A binder at this site on a bacterial DUF4911 domain-containing protein has to cover hydrophobic side chains that lie among charges of both signs. Leucine, valine and phenylalanine share a surface of strands, loops and helices with lysine, aspartate and glutamate. Burying the nonpolar groups is generally favorable, but any polar neighbor that loses its water in the process needs a new partner.

The target sequence is: MVPTEKTKKFLLNKEGIGFFKAILESYEDVGVFSVLDGKKGLIEVIYPGCFEKDLLAIIDDMGRYALVFKEVDGD

The starting binder is an antibody Fv: VH: QVQLQQSGTELMRPGASVKISCKAFGYTSEPEEINWMKQRPGQGLDWIGYIFLDFDLKTNNRKFKGKATLTVDRSSSTAYMELSSLTSEDSAVYYCARMALYDLYFDYWGQGTLVTVSA VL: DIVLTQSPTYLAVSLGQRATISCRASESVIKYGNDFLHWYQQKPGQPPKLLIYRASNLASGIPARFSGSGSRTDFTLTINPVETDDVATYYCQQSARDPITFGSGTKLEIK

Predicted complex (target, then binder):
């Protein structure tokens, strides 16, 4: 099955961007993200569609580290 | 200290359009997401949608697609909502409110704008 | 859409007694480990005022006689003791999933 790339945009507290980057990188195949606006905490995650559940579980788990996210609609 | 100031009462005829404003005052380092709500007399609140003052991002409740158009003037920190093809069903108080990131409640509300559409 | 059902629609309570208002969500309002269910008070001619955020957290400047409880789909706002200043309409609101929705409201009166 060929994975389809998907994109989601999030706001998170800007102080947490580096921590989330490190966490996401520890799951090497789940996805990559780019910072769209570092001062305001806007990021974009690009990921294979088959890993969407894993990505959302990682994000959900970040509440343990006081990181909070808001998924936002984009383009 | 954040404040939201809305434009004044609008008396409108059926079929017209009206554009109401919500000007944000006060410095904030966080993104400003301005939400719009409709409240008919003696009724509850309907969420219309949001627009950011900081980003090119917005969303409408599908109930209001084609009825409400959200825009922003970033230079003046002012959000706008335009209501088109007015009917008596559009008579309501309209509120703008800022979403508190990241608790996701509405922490600051405008004073409300009464729109009355004659029958 | 997540439907928020409040009960009762009208509530009359004696001064000094306890008022209890229920909000039931048609789907869970838990996101990222938190309940995104909030309570507001609205007096005539005024915008809503936040009382409780994320189910149980008391908002700044709100008296401790207001409290919230519940999780996932079932939530309660408690006012104890009720004072004359509490005559208002109370709304729950969820922000777990778009579209944001409000409960139909509970009007509190002093009997």
């Amino acid at each position: 099955m060929v994975p389809t790339e998907k994109t989601k945009k999030f706001l998170l507290n800007k102080e947490g961007i580096g921590f989330f980057k490190a966490i996401l990188e520890s799951y090497e195949d789940v996805g990559v993200f780019s910072v769209l606006d570092g001062k305001k905490g806007l990021i974009e995650v690009i990921y294979p569609g088959c890993f969407e559940k894993d990505l959302l579980a990682i994000i959900d788990d970040m509440g343990r580290y006081a990181l909070v996210f808001k998924e936002v609609d984009g383009d | 200290q954040v404040q939201l100031q809305q434009s004044g009462t609008e008396l409108m005829r059926p079929g017209a359009s009206v554009k109401i404003s919500c000007k944000a005052f006060g410095y904030t380092s966080e993104p400003e997401e301005i939400n719009w709500m409709k409240q008919r007399p003696g009724q509850g609140l309907d969420w219309i949608g949001y627009i950011f003052l900081d980003f090119d991002l917005k969303t409408n409740n599908r109930k209001f697609k084609g009825k409400a158009t959200l825009t922003v003037d970033r230079s003046s920190s002012t959000a706008y909502m335009e209501l088109s093809s007015l009917t008596s069903e559009d008579s309501a108080v309209y509120y703008c409110a800022r979403m508190a990131l990241y608790d996701l409640y509405f922490d600051y509300w405008g004073q409300g704008t009464l729109v009355t559409v004659s029958a | 859409d997540i439907v928020l059902t409040q009960s009762p629609t009208y509530l009359a309570v004696s001064l000094g007694q306890r008022a209890t208002i229920s909000c039931r969500a048609s789907e869970s309002v838990i996101k990222y480990g938190n309940d995104f269910l909030h309570w507001y008070q609205q007096k005539p001619g005024q915008p809503p005022k936040l009382l409780i955020y994320r189910a149980s957290n008391l908002a700044s400047g709100i008296p401790a006689r207001f409290s919230g409880s519940g999780s996932r789909t079932d939530f309660t706002l408690t006012i104890n003791p009720v004072e004359t200043d509490d005559v208002a309409t109370y709304y729950c609101q969820q922000s777990a999933r778009d579209p944001i929705t409000f409960g139909s409201g509970t009007k509190l009166e002093i009997k």

Residues are numbered sequentially along each chain, without an antibody numbering scheme. Every structure here is predicted, and every outcome comes from comparing computed interfaces, with nothing measured. Each trial modifies the baseline, meaning the best design up to that point.

Trial 1 makes light-chain Y32W in CDR-L1, where the tyrosine lies against target I59, D60 and F69 and its backbone forms a hydrogen bond with D60. In the prediction, Y32W seems to hurt binding, and the starting design remains the baseline. The mutant has no reliable pose from which to read new contacts. The larger, rigid indole may fit poorly here, but that is a guess from side-chain shape.

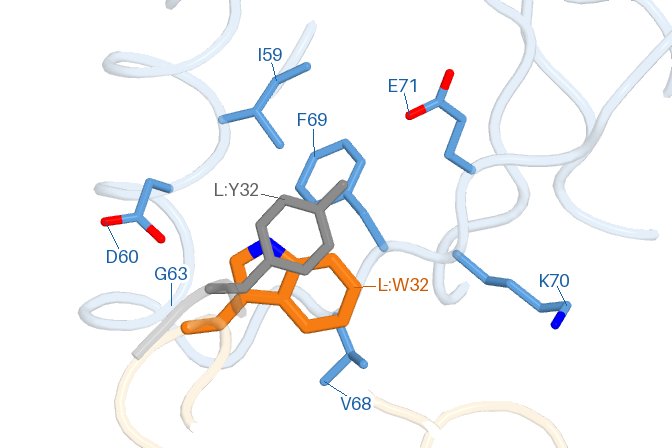
Light-chain Y32W, with the old side chain in gray, the new one in orange, and target residues including I59, D60 and F69 in blue. Dashes in these pictures mark polar contacts in a single prediction; the description keeps to bonds found in a majority of the models.

Trial 2 makes heavy-chain L101F in CDR-H3, replacing a leucine that only grazes target L11 and K70. The predicted affinity with L101F trails that of the baseline, so the mutation is set aside. The complex is modelled too uncertainly to show why. The result applies to phenylalanine within the loop as it stands, with all its neighbors unchanged.

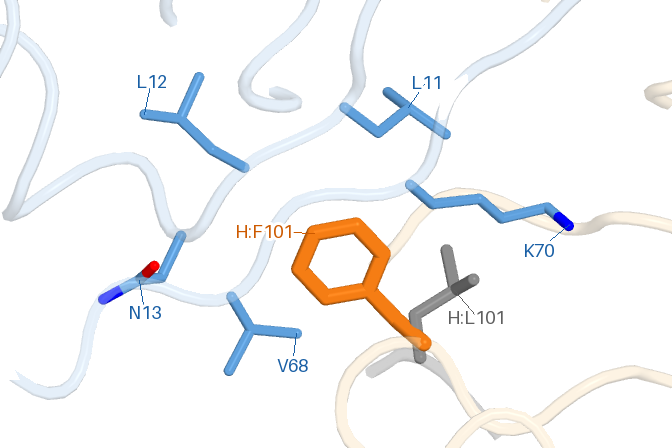
Heavy-chain L101F beside target L11, L12, N13, V68 and K70.

Trial 3 turns to CDR-H2 with heavy-chain D54E. The aspartate rests against target K40 and forms a salt bridge with it. Introducing D54E brings a decline in predicted binding, and the aspartate stays. No dependable pose emerges. Since glutamate keeps the charge and adds a methylene, a reasonable inference is that the placement of the carboxylate matters, or that the loop prefers the shorter residue.

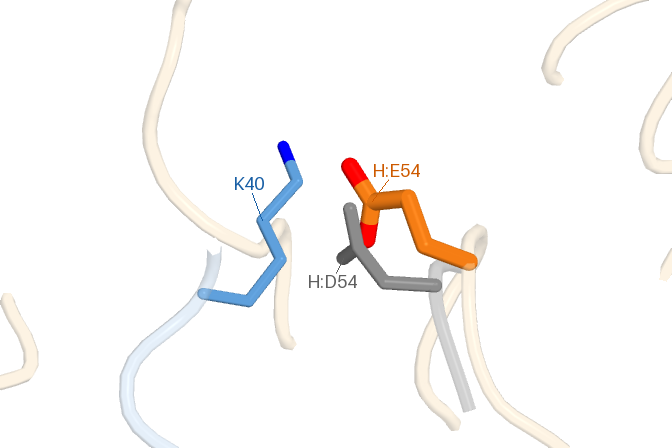
Heavy-chain D54E laid onto the earlier design's pose, with target K40.

Trial 4 makes heavy-chain Y102W in CDR-H3. The tyrosine contacts target L11, L12, N13 and V68 and forms a hydrogen bond to the backbone of L12. In the Y102W mutant, predicted binding is roughly preserved, which leaves the baseline unchanged. Tryptophan covers the same residues without the hydrogen bond. Either that bond contributes little, or the broader ring makes up for its loss.

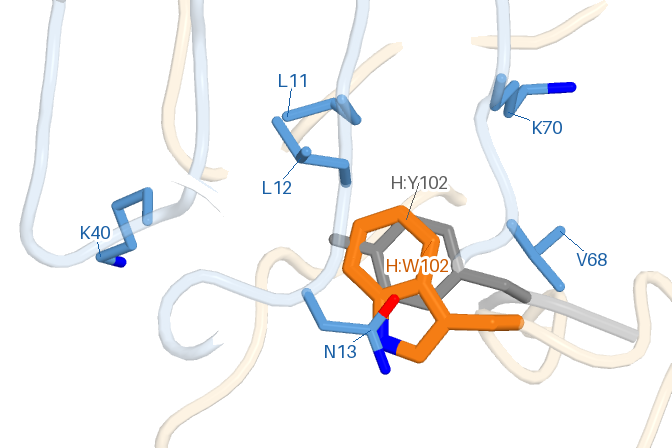
Heavy-chain Y102W among target residues including L11, L12, N13 and V68.

Trial 5 makes heavy-chain Y102P, replacing the same tyrosine that spans target L11, L12, N13 and V68. Y102P seems to weaken modelled binding and is not kept. The mutant cannot be placed on the target with confidence. Proline restricts the backbone, lacks an amide hydrogen and offers no polar side chain, and any of these could be a liability in this loop.

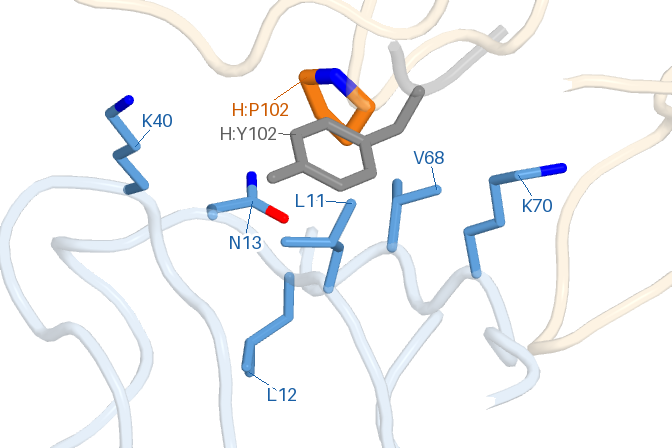
Heavy-chain Y102P with target L11, L12, N13, K40, V68 and K70.

Trial 6 makes light-chain Y32V, returning to the tyrosine that contacts target I59, D60 and F69. The computed affinity with Y32V falls short of the baseline's, so the starting design stands. The pose is again too uncertain to interpret. With both tryptophan and valine faring poorly, hydrophobic character alone appears insufficient here; valine is short, branches next to the backbone and cannot form side-chain hydrogen bonds.

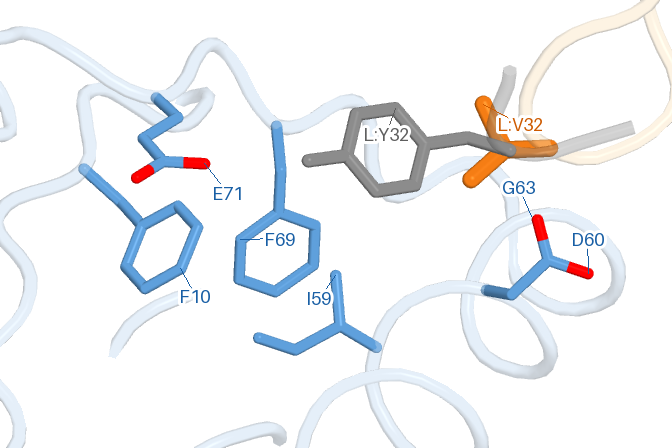
Light-chain Y32V near target residues including I59, D60, G63 and F69.

Trial 7 makes light-chain Y32Q, exchanging the ring that lies on target I59, D60 and F69 for a flexible amide. Introduce Y32Q and predicted binding improves, making this the new baseline. Glutamine forms hydrogen bonds to the backbone of target I59, L67 and F69, keeps the bond from its own backbone to target D60, and sits against D60, V68 and F69. Neighboring light-chain K31 also gains a hydrogen bond to the backbone of target F69. The likely reason is that this patch presents backbone polar groups, which a slender amide can reach and satisfy as both donor and acceptor.

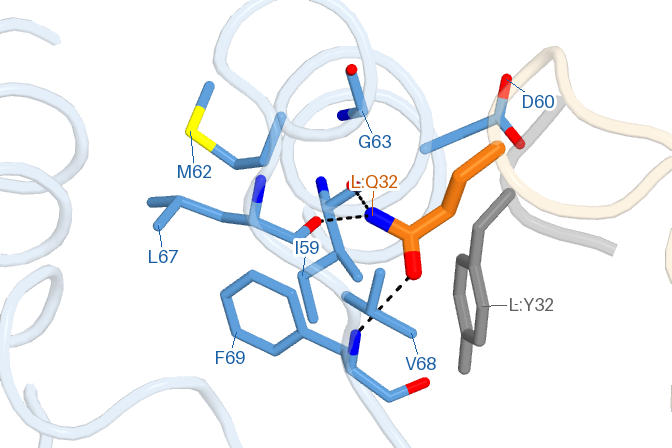
Light-chain Y32Q with target residues including I59, D60, L67, V68 and F69.

Trial 8 makes heavy-chain F55W in CDR-H2, where phenylalanine nestles among target L11, D37, K40 and L42. In the F55W mutant, predicted binding is enhanced, and the mutation joins light-chain Y32Q in the baseline. Tryptophan retains those contacts and adds a hydrogen bond to target D37, while heavy-chain L57 shifts some of its packing from target V72 toward K9. An indole plausibly suits this mixed patch because its face covers the leucines while its NH serves the carboxylate.

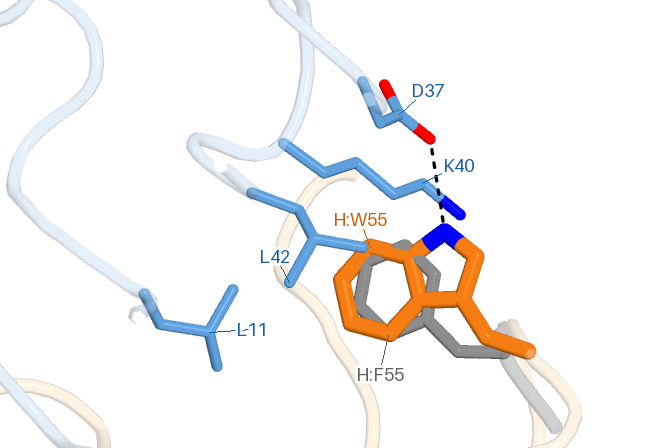
Heavy-chain F55W beside target L11, D37, K40 and L42.

Trial 9 combines heavy-chain L101F and Y102E. The leucine only brushes target L11 and K70, whereas the tyrosine covers target L11, L12, N13 and V68 and bonds to the L12 backbone. The pair seems to help predicted binding, and both mutations are carried forward. Heavy-chain F101 now covers target L11, L12 and V68, and heavy-chain E102 forms a hydrogen bond with target N13 while touching N13 and V68.

The hydrophobic role thus appears to move one position along the loop. L101F alone fares poorly in trial 2, so the phenylalanine may need the adjacent tyrosine to vacate that surface. The baseline has also changed since that trial, however, and neither mutation can take the credit alone.

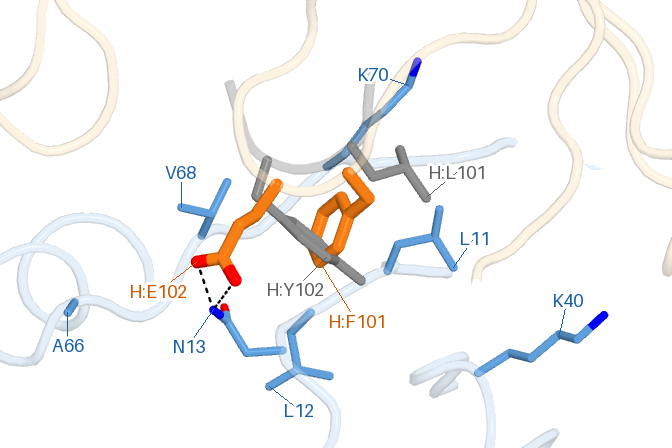
Heavy-chain L101F and Y102E with target residues including L11, L12, N13 and V68.

Trial 10 makes heavy-chain S29K, P31Y and L57R together with light-chain K31R. On the heavy chain, S29 skims target K14, K39 and K40, P31 rests on target L11 and K40, and L57 contacts target K9, L42, V72 and G74. Light-chain K31 bonds to the backbone of target F69. The predicted affinity of this combination trails the baseline's by a wide margin, and none of it is kept.

Heavy-chain K29 lands near target K14 and heavy-chain R57 near target K9, although the arginine also finds a salt bridge with target D75 and a hydrogen bond to the D73 backbone. Heavy-chain Y31 packs only against target L11, and light-chain R31 retains the backbone bond. Elsewhere, heavy-chain W55 loses target D37 and heavy-chain F52 loses target V72. Repulsion between positive charges and a disturbed CDR-H2 are plausible causes, though the trial does not separate the mutations.

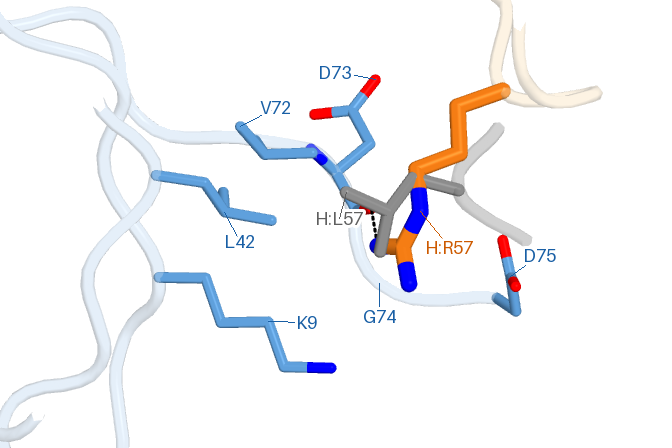
Heavy-chain L57R with target K9, L42, V72, D73, G74 and D75.

Trial 11 makes heavy-chain W55F and F101L, restoring the starting residues at both positions. The tryptophan contacts target L11, D37, K40 and L42 and bonds to D37, and the phenylalanine covers target L11, L12 and V68. Introducing the pair brings a steep decline in predicted binding, so the baseline holds. Heavy-chain F55 keeps the packing without the hydrogen bond, and heavy-chain L101 hardly reaches the target. Heavy-chain E102 also loses its bond to target N13, while heavy-chain P31 and L57 lose their packing against target L11 and K9, respectively. The result agrees with trial 8 on the tryptophan and suggests that heavy-chain F101 matters once the neighboring tyrosine is gone.

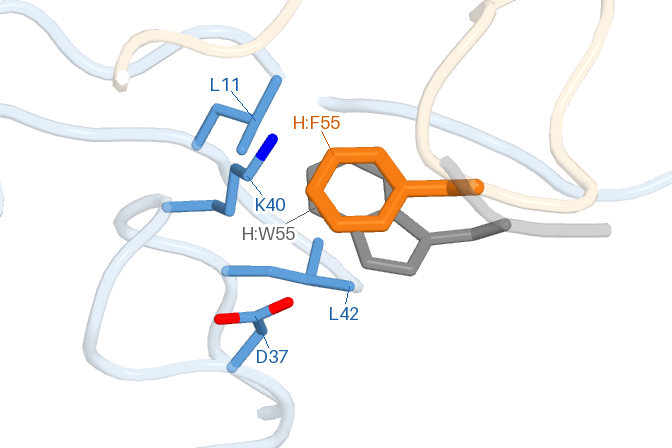
Heavy-chain W55F beside target L11, D37, K40 and L42.

Trial 12 pairs heavy-chain K58R with light-chain K31I. The heavy-chain lysine makes only glancing contact with target D73, while the light-chain lysine bonds to the backbone of target F69. In this double mutant, computed binding is diminished, and both lysines stay. Heavy-chain R58 remains peripheral, light-chain I31 makes no lasting contact, and light-chain Q32 loses its packing against target V68. The lost hydrogen bond, which an isoleucine side chain cannot supply, is the likelier explanation, but neither mutation is tested alone.

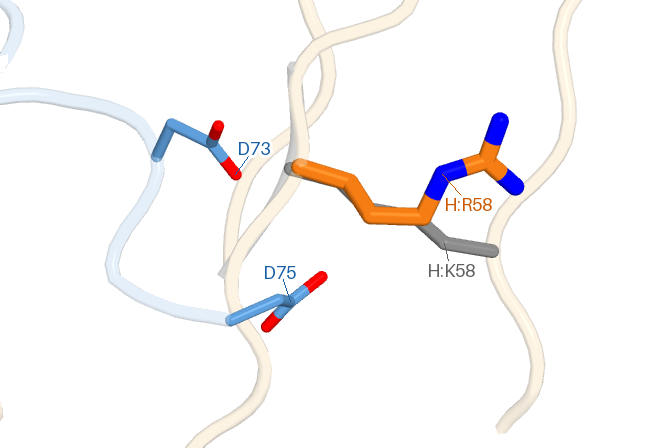
Heavy-chain K58R near target D73 and D75.

Trial 13 makes heavy-chain M99L in CDR-H3, where methionine lies against target K70. M99L seems to matter little for predicted binding, and the baseline keeps methionine. Leucine makes the same contact, suggesting that either nonpolar side chain can serve against the lysine's hydrocarbon stem.

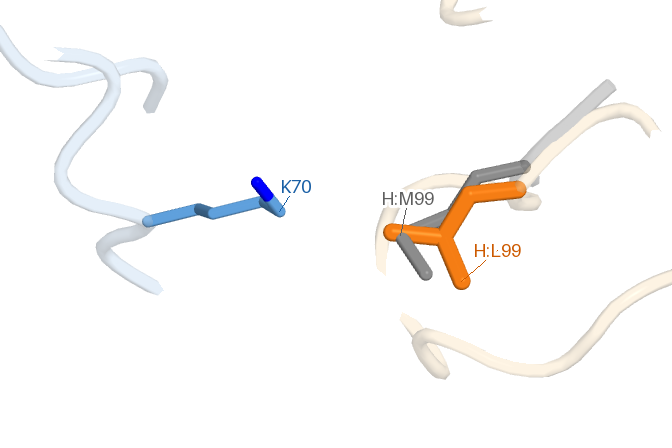
Heavy-chain M99L beside target K70.

Trial 14 makes heavy-chain L57I, K58E and L104R with light-chain F36L. Heavy-chain L57 contacts target K9, L42, V72 and G74. The others touch lightly: heavy-chain K58 at target D73, heavy-chain L104 at target K70, and light-chain F36 at target V68. The affinity predicted for this set is below the baseline's, and the set is dropped.

Heavy-chain I57 keeps only target V72, heavy-chain E58 and light-chain L36 have no stable contact, and heavy-chain R104 brings a positive charge close to target K70. Packing around that lysine rearranges, with heavy-chain E33, Y50 and F52 gaining contact as heavy-chain M99 loses it. Heavy-chain E102 also loses target V68. Reduced nonpolar coverage and charge repulsion may both contribute.

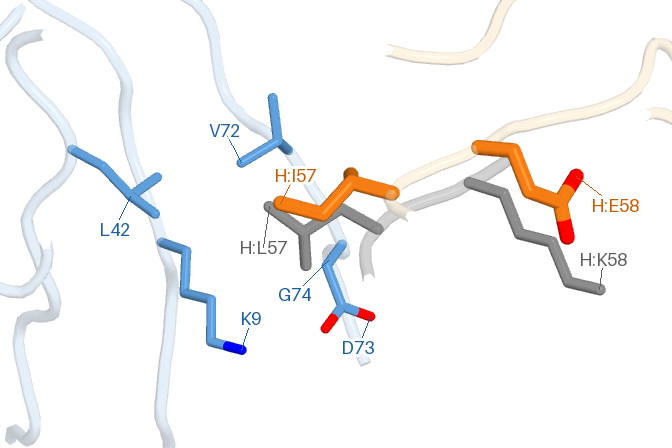
Heavy-chain L57I and K58E with target K9, L42, V72, D73 and G74.

Trial 15 makes heavy-chain E102D, shortening the glutamate that bonds to target N13 and contacts N13 and V68. Introduce E102D and there is no appreciable shift in predicted binding, so glutamate remains. Aspartate keeps the hydrogen bond and the V68 contact but no longer packs against N13, and light-chain F36 settles onto target V68. This position appears more tolerant of acid length than heavy-chain 54, perhaps because either carboxylate can reach the asparagine.

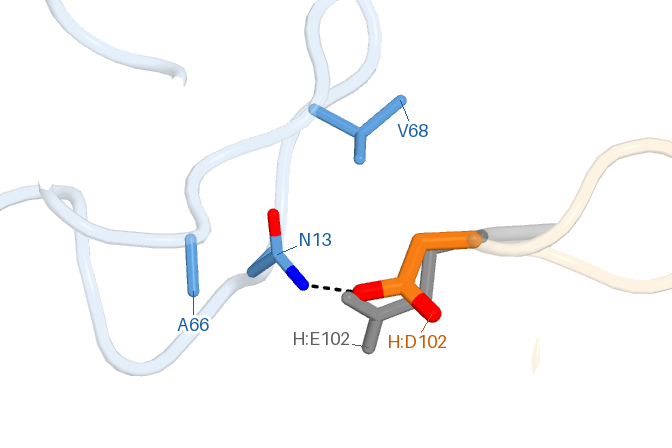
Heavy-chain E102D with target N13, A66 and V68.

Trial 16 makes heavy-chain E32Q and M99L with light-chain G33F and D98E. Of the old residues, only the methionine has a steady contact, against target K70. In this mutant, predicted binding is enhanced, and all four mutations enter the baseline. Light-chain F33 in CDR-L1 lies on target D61, G63 and R64, and light-chain E98 in CDR-L3 forms a salt bridge with target K70. Heavy-chain L99 keeps the contact with that lysine, and heavy-chain Q32 stays unengaged.

The light-chain changes are the likeliest sources of the gain, since M99L alone is about neutral in trial 13. A ring can lie close to a helix where glycine leaves room, and the longer acid can plausibly reach a charge that aspartate misses. Their separate contributions remain unknown.

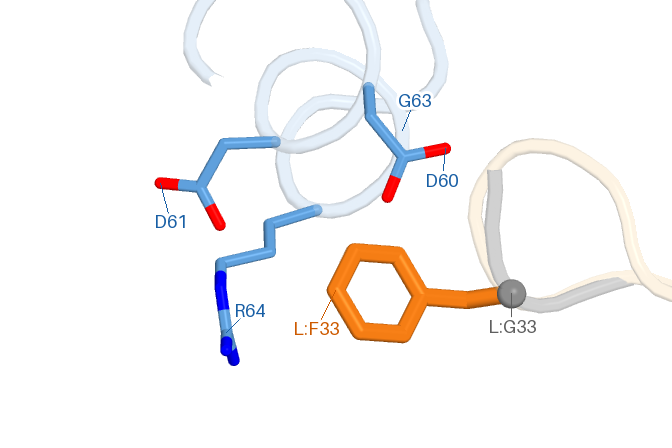
Light-chain G33F beside target D60, D61, G63 and R64.

Trial 17 makes heavy-chain L57R on its own, replacing a leucine that now contacts target K9, L42, V72 and D73. L57R seems to hurt predicted binding severely, and leucine stays. Arginine still touches target K9 and V72, but it gives up L42 and D73 and puts its charge next to that of K9. Among other shifts, heavy-chain Y50 loses its hydrogen bond to the backbone of target D73. Repulsion and poorer nonpolar packing probably act together, and the result suggests that L57R also contributes to the decline in trial 10.

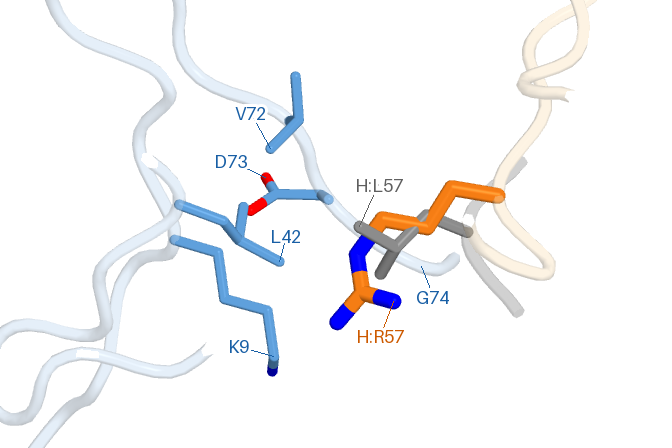
Heavy-chain L57R with target K9, L42, V72, D73 and G74.

The best design is the one from trial 16, which has a confidently modelled interface and is predicted to bind far better than the start. It carries heavy-chain E32Q, F55W, M99L, L101F and Y102E, and light-chain Y32Q, G33F and D98E.

Its sequence is: VH: QVQLQQSGTELMRPGASVKISCKAFGYTSEPQEINWMKQRPGQGLDWIGYIFLDWDLKTNNRKFKGKATLTVDRSSSTAYMELSSLTSEDSAVYYCARLAFEDLYFDYWGQGTLVTVSA VL: DIVLTQSPTYLAVSLGQRATISCRASESVIKQFNDFLHWYQQKPGQPPKLLIYRASNLASGIPARFSGSGSRTDFTLTINPVETDDVATYYCQQSAREPITFGSGTKLEIK

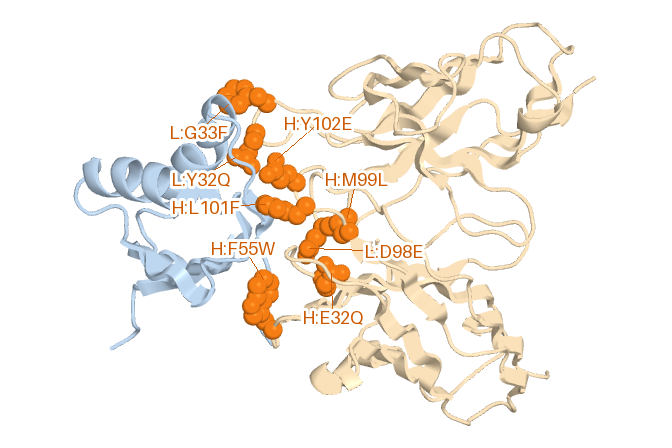
The whole final complex, with the target in pale blue, the binder in pale orange, and side chains that differ from the start as orange spheres.

Against this target, the predictions favor nonpolar cover over target L11, L12, L42, V68 and V72, with matched polar partners around it. Heavy-chain P31, F52, W55, L57 and F101 supply most of that cover. Heavy-chain position 55 does better with tryptophan, which also bonds to target D37, and heavy-chain position 57 with leucine. Phenylalanine at heavy-chain 101 is favored alongside an acid of either length at 102 that bonds to target N13, although the glutamate there sits close to the like charge of target E15.

On the light chain, the predictions favor hydrogen bonds to the target backbone, from glutamine at position 32 and a donor such as lysine at 31. A ring at light-chain 33 extends coverage onto the helix, though it is supported only as part of a combination. Target lysines are met by acids of suitable reach: heavy-chain D54 for K40, and heavy-chain E33 with light-chain E98 for K70. Methionine or leucine serves at heavy-chain 99, and heavy-chain Y50 holds the backbone of target D73.

The predictions disfavor tryptophan or valine at light-chain 32, proline at heavy-chain 102 and a longer acid at heavy-chain 54. They also argue against new positive charge beside the target's lysines, tentatively at heavy-chain 29 and 104 and most clearly at heavy-chain 57.